# A minibinder against a bacterial DUF2188 domain-containing protein

The starting design was a 94-residue minibinder modelled against a bacterial DUF2188 domain-containing protein.

Target sequence: MASQFEEGSCVKAVTVCSVRWSPPVWIASCEDGSFAQSRHPTREEAIWAARQHAHKCRPSVVRIYREDGSVEIEHPYRVSAVF

Starting design: GPIPFARYNFPVKGKPRYANIFLDLDNDKAIIRTFDKNDNFLSESIEPLILKDGGKYGEVHVDYKDFKKTHYLRFDPFDLQPFIARIIFIEKNQ

Predicted starting complex, target first:
């Protein structure tokens, strides 16, 4: 995780998975292109899809945009100790 | 130790610009640290983490004068990585 959210031993490059408003739908996508972007009628469904992708691409972050294109919130997904 | 949960970016220009949110699950607290546009630390607040549905997820109620937003935390039962966060921003009486 390149973000300041990581516990402090090592910073790794992180995959960004984004949730964006593209009216009339919400789009979930990940920057690594590992799977096709998906369209969702609600923001919460798009967040769910982005989370599932982020889990596969750890370390990662889910970046959620407002309708105006600004970043509202980012959720880090660090490398899990549980396998 | 407290775990990182989210970075929230305030929608209105000014101070602060963003908040980093950490969870202290051992003490049922959320730690919110705010920063300006130059990443200078501005403030820290410690808020109750309100557990719901038998402890399956938590909520944090954070009062910031610049918004009225509901946010709460949702814990993955097998992975402490948050899935959906809810922090309720309640307008303060001025």
């Amino acid at each position: 995780m390149a973000s300041q959210f990581e516990e402090g031993s090592c910073v790794k490059a992180v995959t960004v998975c984004s949730v964006r408003w593209s009216p009339p739908v919400w789009i979930a996508s990940c920057e690594d292109g590992s799977f096709a972007q998906s369209r969702h009628p609600t923001r919460e469904e798009a967040i769910w899809a982005a989370r599932q992708h982020a889990h596969k691409c750890r370390p990662s972050v889910v970046r959620i945009y407002r309708e105006d294109g600004s970043v509202e919130i980012e959720h880090p997904y660090r490398v899990s100790a549980v396998f | 130790g407290p775990i990182p949960f989210a970075r929230y970016n305030f929608p209105v220009k000014g101070k602060p610009r963003y908040a980093n949110i950490f969870l202290d699950l051992d003490n049922d607290k959320a730690i919110i640290r705010t920063f300006d546009k130059n990443d200078n630390f501005l403030s820290e607040s410690i808020e109750p983490l309100i557990l719901k549905d038998g402890g399956k997820y938590g909520e944090v109620h954070v009062d910031y004068k610049d918004f009225k937003k509901t946010h709460y935390l949702r814990f993955d039962p097998f992975d402490l990585q948050p899935f959906i966060a809810r922090i309720i921003f309640i307008e303060k009486n001025q």

The binder's first strand lay along a target strand, its R7 and N9 making backbone hydrogen bonds with target E74 and E72. Binder F5, A6, Y8 and P11 added packing, and binder D79 formed a salt bridge with target R58. All structures and outcomes here were computed, and experiments might show otherwise. Each round altered the incumbent, the best design so far.

## 1. Position 4

The first substitution was P to Y at position 4, where the loop proline grazed target P76 and R78. In its presence, predicted binding appeared essentially unaffected, and the incumbent stayed. The tyrosine rested on target P76, but the binder shifted and lost its salt bridge to target R58, perhaps cancelling any gain.

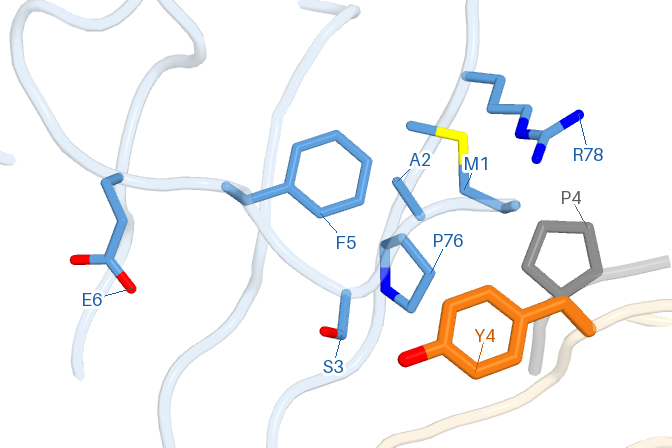
P to Y at position 4, with the old side chain gray, the new one orange, and target residues, including P76 and R78, blue. Throughout, dashed lines are the polar contacts of just the one model drawn; only those that persist from model to model count as bonds in the text.

## 2. Positions 6 and 81

A to R at position 6 came with Q to F at position 81. The alanine lay against target I73; the glutamine had no lasting contact. With both present, the binder's hold was predicted to loosen. The variant could not be placed reliably, possibly because arginine crowded the paired strands.

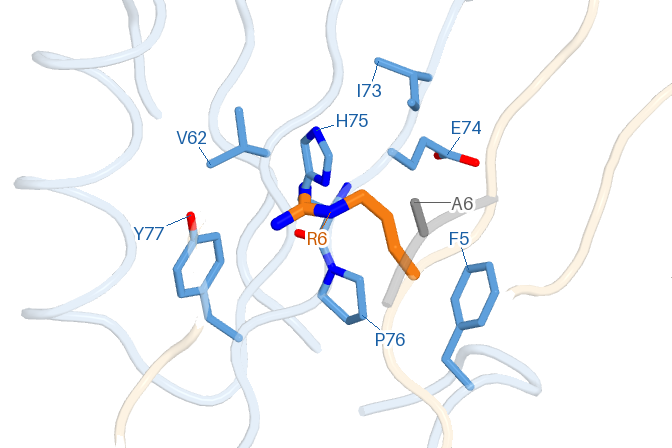
A to R at position 6, overlaid on the earlier pose near target I73, E74 and P76.

## 3. Position 7

R to K at position 7 replaced an arginine that leaned on target F5 and bonded through its backbone to target E74. With lysine there, predicted affinity fell. No dependable arrangement emerged, suggesting that positive charge alone could not stand in for arginine in this design.

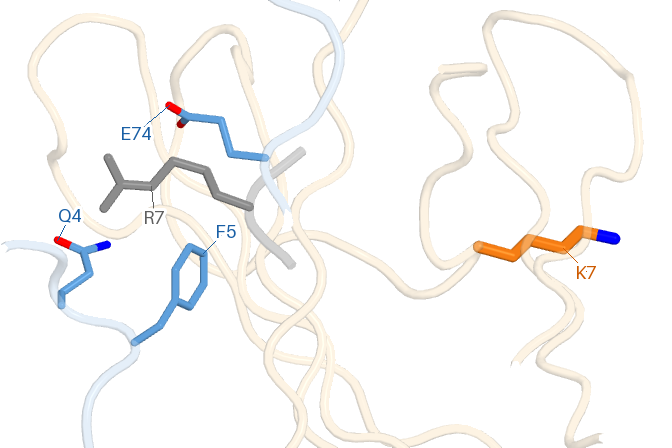
R to K at position 7, overlaid on the earlier pose near target Q4, F5 and E74.

## 4. Position 75

F to Y at position 75 added a hydroxyl to a seventh-strand ring with no consistent target contact. This variant was predicted to bind more tightly and became the incumbent. The tyrosine only brushed target R51, so the benefit may have come from an accompanying shift of the whole binder.

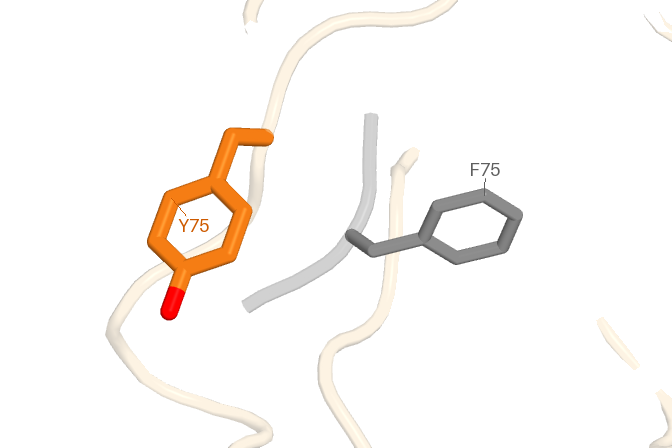
F to Y at position 75, with no target residue near enough to draw.

## 5. Positions 6 and 78

A to R at position 6 was paired with F to Y at position 78. The alanine skimmed target I73, E74 and P76. The loop phenylalanine lay against target helix residues W48, R51, Q52 and H55, and had a backbone hydrogen bond to target R58. In the presence of this pair, predicted binding appeared greatly diminished. No trustworthy complex was found; either arginine's bulk or a hydroxyl pressed against the helix could have been responsible.

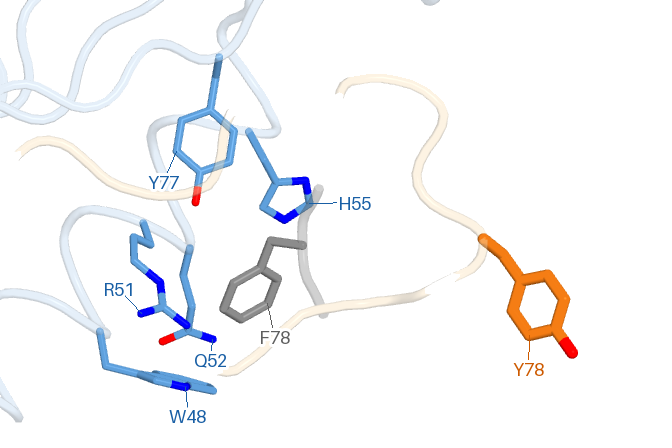
F to Y at position 78, overlaid on the earlier pose near target W48, R51 and H55.

## 6. Positions 76 and 91

This round combined D to W at position 76 with E to K at position 91. The aspartate had a salt bridge to target R51 and a hydrogen bond to target Y77; the glutamate just reached target I73. Given both substitutions, the modelled hold loosened. Tryptophan merely grazed R51, lysine found no steady partner, and the shifted binder lost the salt bridge from its R74 to target E44. The missing charge pairs probably mattered.

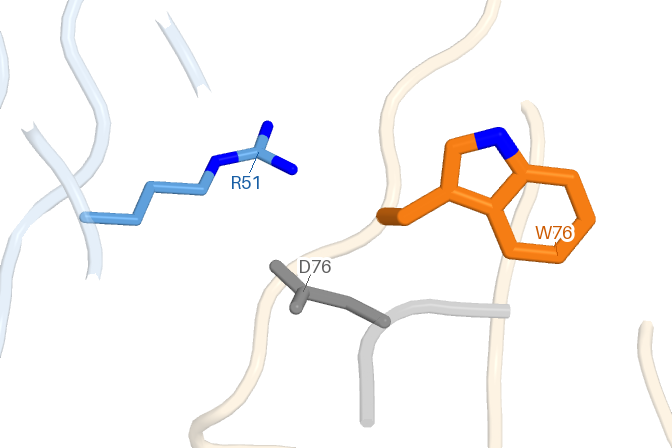
D to W at position 76 beside target R51, with the old binder overlaid on the new pose.

## 7. Positions 75 and 78

Y to W at position 75 and F to A at position 78 replaced the ring brushing target R51 and the ring lying on the target helix. When the binder carried both, predicted affinity fell sharply. Its placement became uncertain. Alanine presumably gave up the helix packing, though the larger tryptophan may also have interfered.

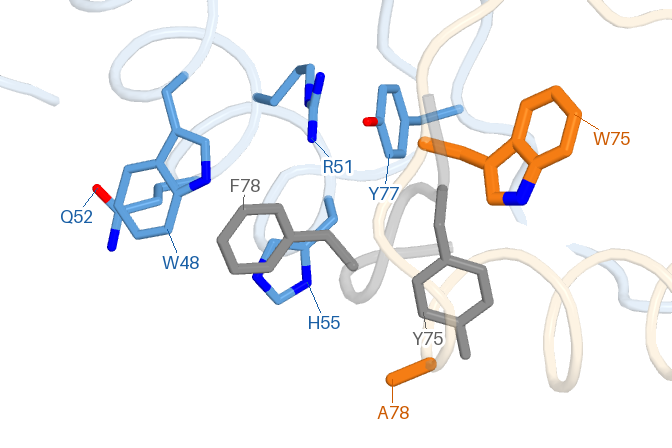
Y to W at position 75 and F to A at position 78, overlaid on the earlier pose near target W48, R51 and H55.

## 8. Positions 7 and 11

R to K at position 7 accompanied P to A at position 11. The arginine's backbone paired with target E74, and the proline rested on target R66. This variant was predicted to bind far more loosely. Without a reliable complex, the two effects could not be separated.

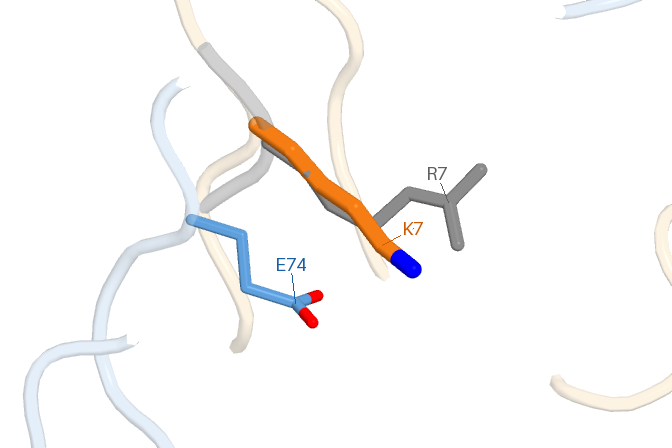
R to K at position 7, overlaid on the earlier pose near target E74.

## 9. Positions 8 and 10

Y to I at position 8 came with F to D at position 10. The tyrosine covered target E72 and I73; the phenylalanine lightly touched target R66. With these substitutions, computed binding appeared much diminished, and no clear pose remained. Losing two aromatic rings may have unsettled the first strand and its adjoining loop.

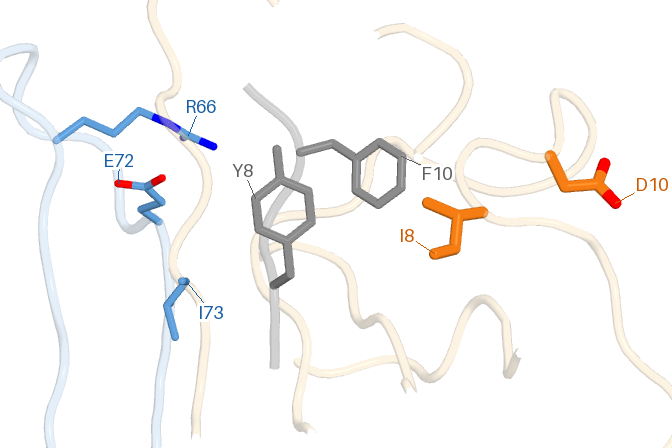
Y to I at position 8 and F to D at position 10, overlaid on the earlier pose near target R66, E72 and I73.

## 10. Positions 79 and 87

D to E at position 79 was joined by I to S at position 87. The aspartate paired with target R58 and lay against target Y77; the isoleucine had no regular contact. Provided both were present, the hold was predicted to tighten, and this became the incumbent. In a shifted pose, glutamate kept the salt bridge and serine grazed target E72 and I73. A longer acid, a smaller eighth-strand residue, or both may have eased the fit.

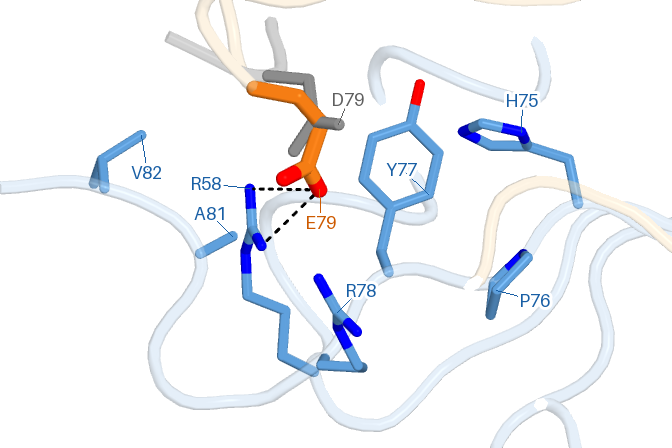
D to E at position 79, with target residues including R58 and Y77.

## 11. Position 6

A to N at position 6 enlarged a residue in light contact with target F5, I73, E74 and P76. With asparagine there, expected affinity dropped steeply, and the binder could not be positioned with confidence. Like the two variants carrying arginine here, this suggested little room beyond a methyl group.

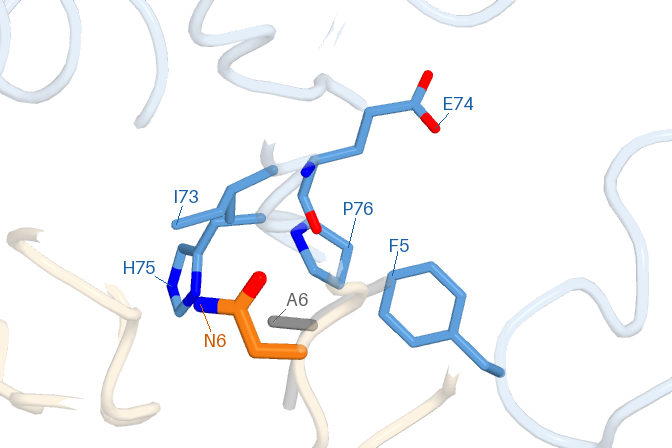
A to N at position 6, overlaid on the earlier pose near target F5, I73 and P76.

## 12. Positions 9 and 11

N to V at position 9 came with P to E at position 11. The asparagine touched target V71 and had backbone hydrogen bonds to target R66 and E72; the proline also met R66. The resulting binder was predicted to bind much more loosely and had no settled placement. Valine could in principle keep backbone bonds, so altered local shape or the added charge may have been the cause.

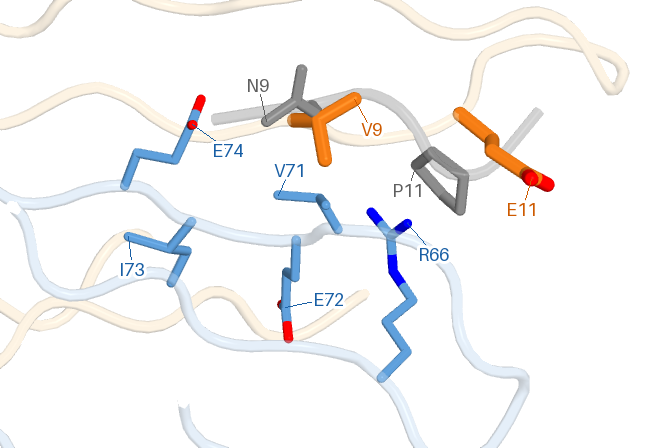
N to V at position 9 and P to E at position 11, overlaid on the earlier pose near target R66, V71 and E72.

## 13. Positions 8 and 39

Y to H at position 8 accompanied D to M at position 39. The tyrosine lay on target E72, while the loop aspartate had no persistent contact. In the presence of both substitutions, modelled binding appeared severely weakened. The pose was unresolved. Together with round 9, this hinted that the tyrosine mattered, although neither round isolated it.

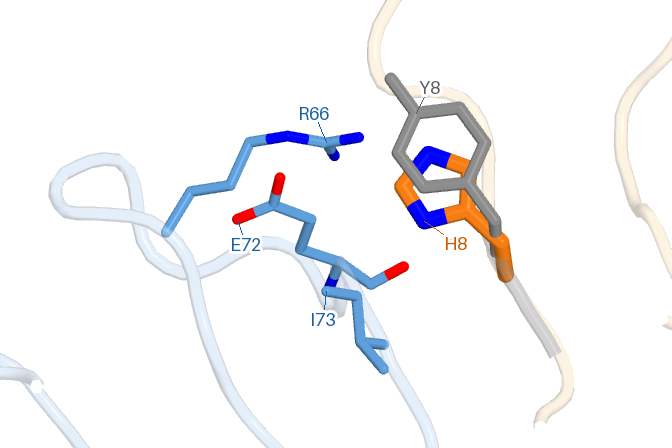
Y to H at position 8, overlaid on the earlier pose near target R66, E72 and I73.

## 14. Positions 7 and 82

R to K at position 7 was combined with P to Y at position 82. The arginine touched target F5 and paired with the backbone of target E74; the proline had no steady partner. With both present, the predicted hold tightened greatly, giving a new incumbent.

Lysine kept the backbone bond, and tyrosine brushed target R51. The binder shifted, bringing its I3 onto target P76 and R78 and its D76 onto target W48. Binder P4, K69 and F78 lost contacts with target R78, E72 and Q52, respectively. Lysine's poor showing in round 3 pointed toward the tyrosine, but that was an earlier design, and tyrosine was never tried alone.

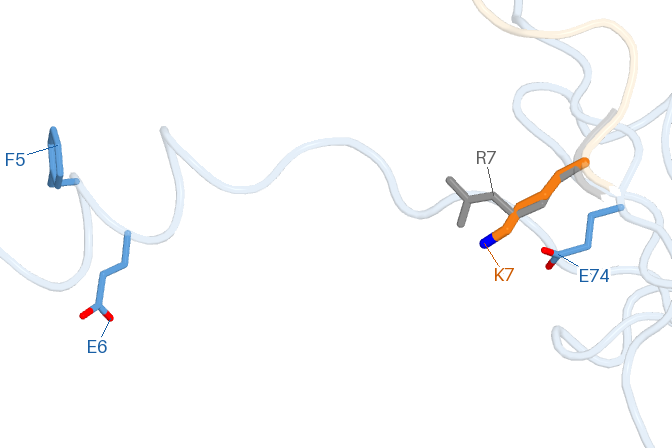
R to K at position 7, with target F5, E6 and E74.

## 15. Positions 81 and 85

Q to I at position 81 and A to P at position 85 altered the eighth strand. The glutamine hydrogen-bonded to target R51 and touched target Y77; the alanine met target E44. When the binder carried both, computed affinity fell markedly. Isoleucine only skimmed target H75, and proline made no lasting contact. Binder Y82 and F83 gained packing in a shifted pose, while binder I3 and D76 lost some. Isoleucine could not replace the hydrogen bond, and proline may have distorted the strand.

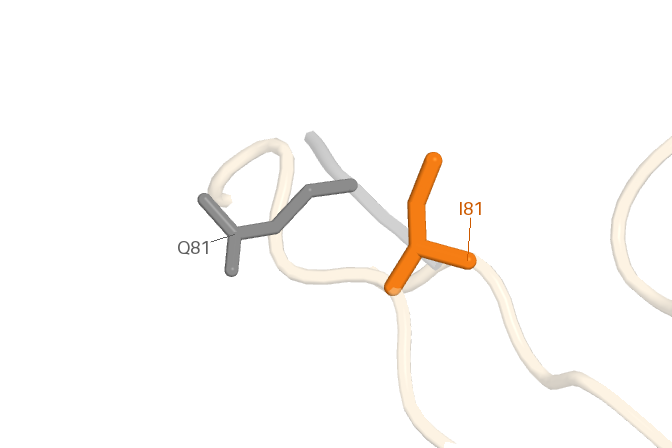
Q to I at position 81, with the old binder overlaid on the new pose and no target residue within drawing range.

## 16. Position 87

S to K at position 87 replaced a serine grazing target R43, E72 and I73. This variant was predicted to bind far more loosely. Lysine found no stable partner. The binder moved, gaining contacts through its A6 and E79 but losing those of its I3 and P11. A long, positive side chain near target R43 may have been harder to accommodate than serine or isoleucine.

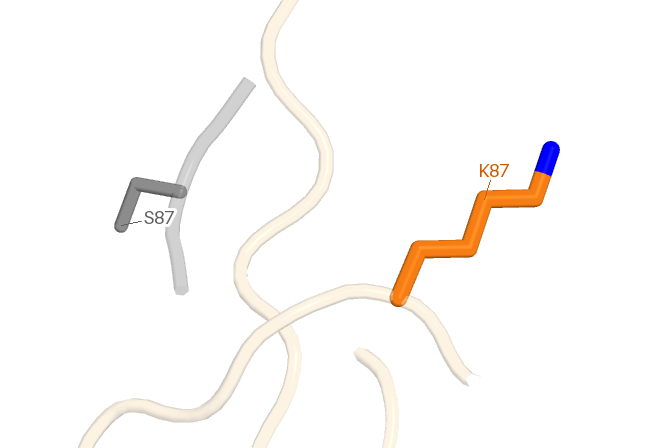
S to K at position 87, with the old binder overlaid on the new pose and no target residue close enough to show.

## 17. Position 11

P to D at position 11 replaced the proline resting on target R66. In its presence, predicted binding appeared about unchanged, and the incumbent stayed. Aspartate formed no salt bridge with R66, and binder I3 lost its packing, suggesting that these peripheral contacts were dispensable here.

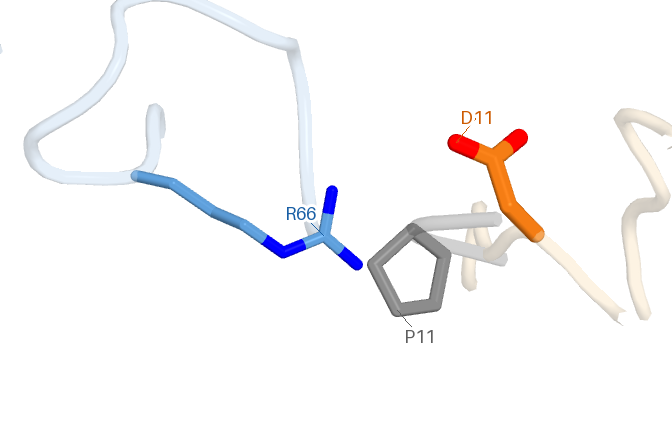
P to D at position 11, with target R66.

## The resulting design and the target's preferences

The best design came from round 14 and was predicted to bind far better than the start, with a confidently modelled interface. It carried K7, Y75, E79, Y82 and S87.

Final design: GPIPFAKYNFPVKGKPRYANIFLDLDNDKAIIRTFDKNDNFLSESIEPLILKDGGKYGEVHVDYKDFKKTHYLRYDPFELQYFIARSIFIEKNQ

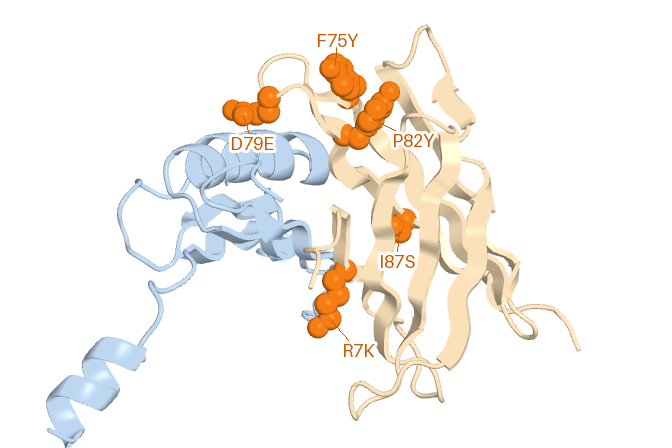
The final complex, with the target pale blue, the binder pale orange, and side chains differing from the start as orange spheres.

The predictions favored a binder gripping both a strand and a helix of the target. Along the strand, binder positions 5, 7 and 9 supplied backbone hydrogen bonds to target H75, E74 and E72. Position 6 was best kept small and position 8 probably as tyrosine, while the merit of lysine at 7 appeared to depend on the rest of the design.

Along the helix and nearby loop, the models favored complementary polar groups: binder R74 opposite target E44, binder D76 and Q81 opposite target R51, and an acid at 79 opposite target R58. Binder F83 covered target I47, W48, R51 and H75, and binder I84 lay on target I73 and H75, though neither was varied. Tyrosine was preferred at 75 and possibly at 82.

The predictions argued most directly against enlarging position 6 or putting lysine at 87. Paired substitutions also counselled against removing the acid at 76, replacing asparagine at 9 or phenylalanine at 78, or introducing proline at 85.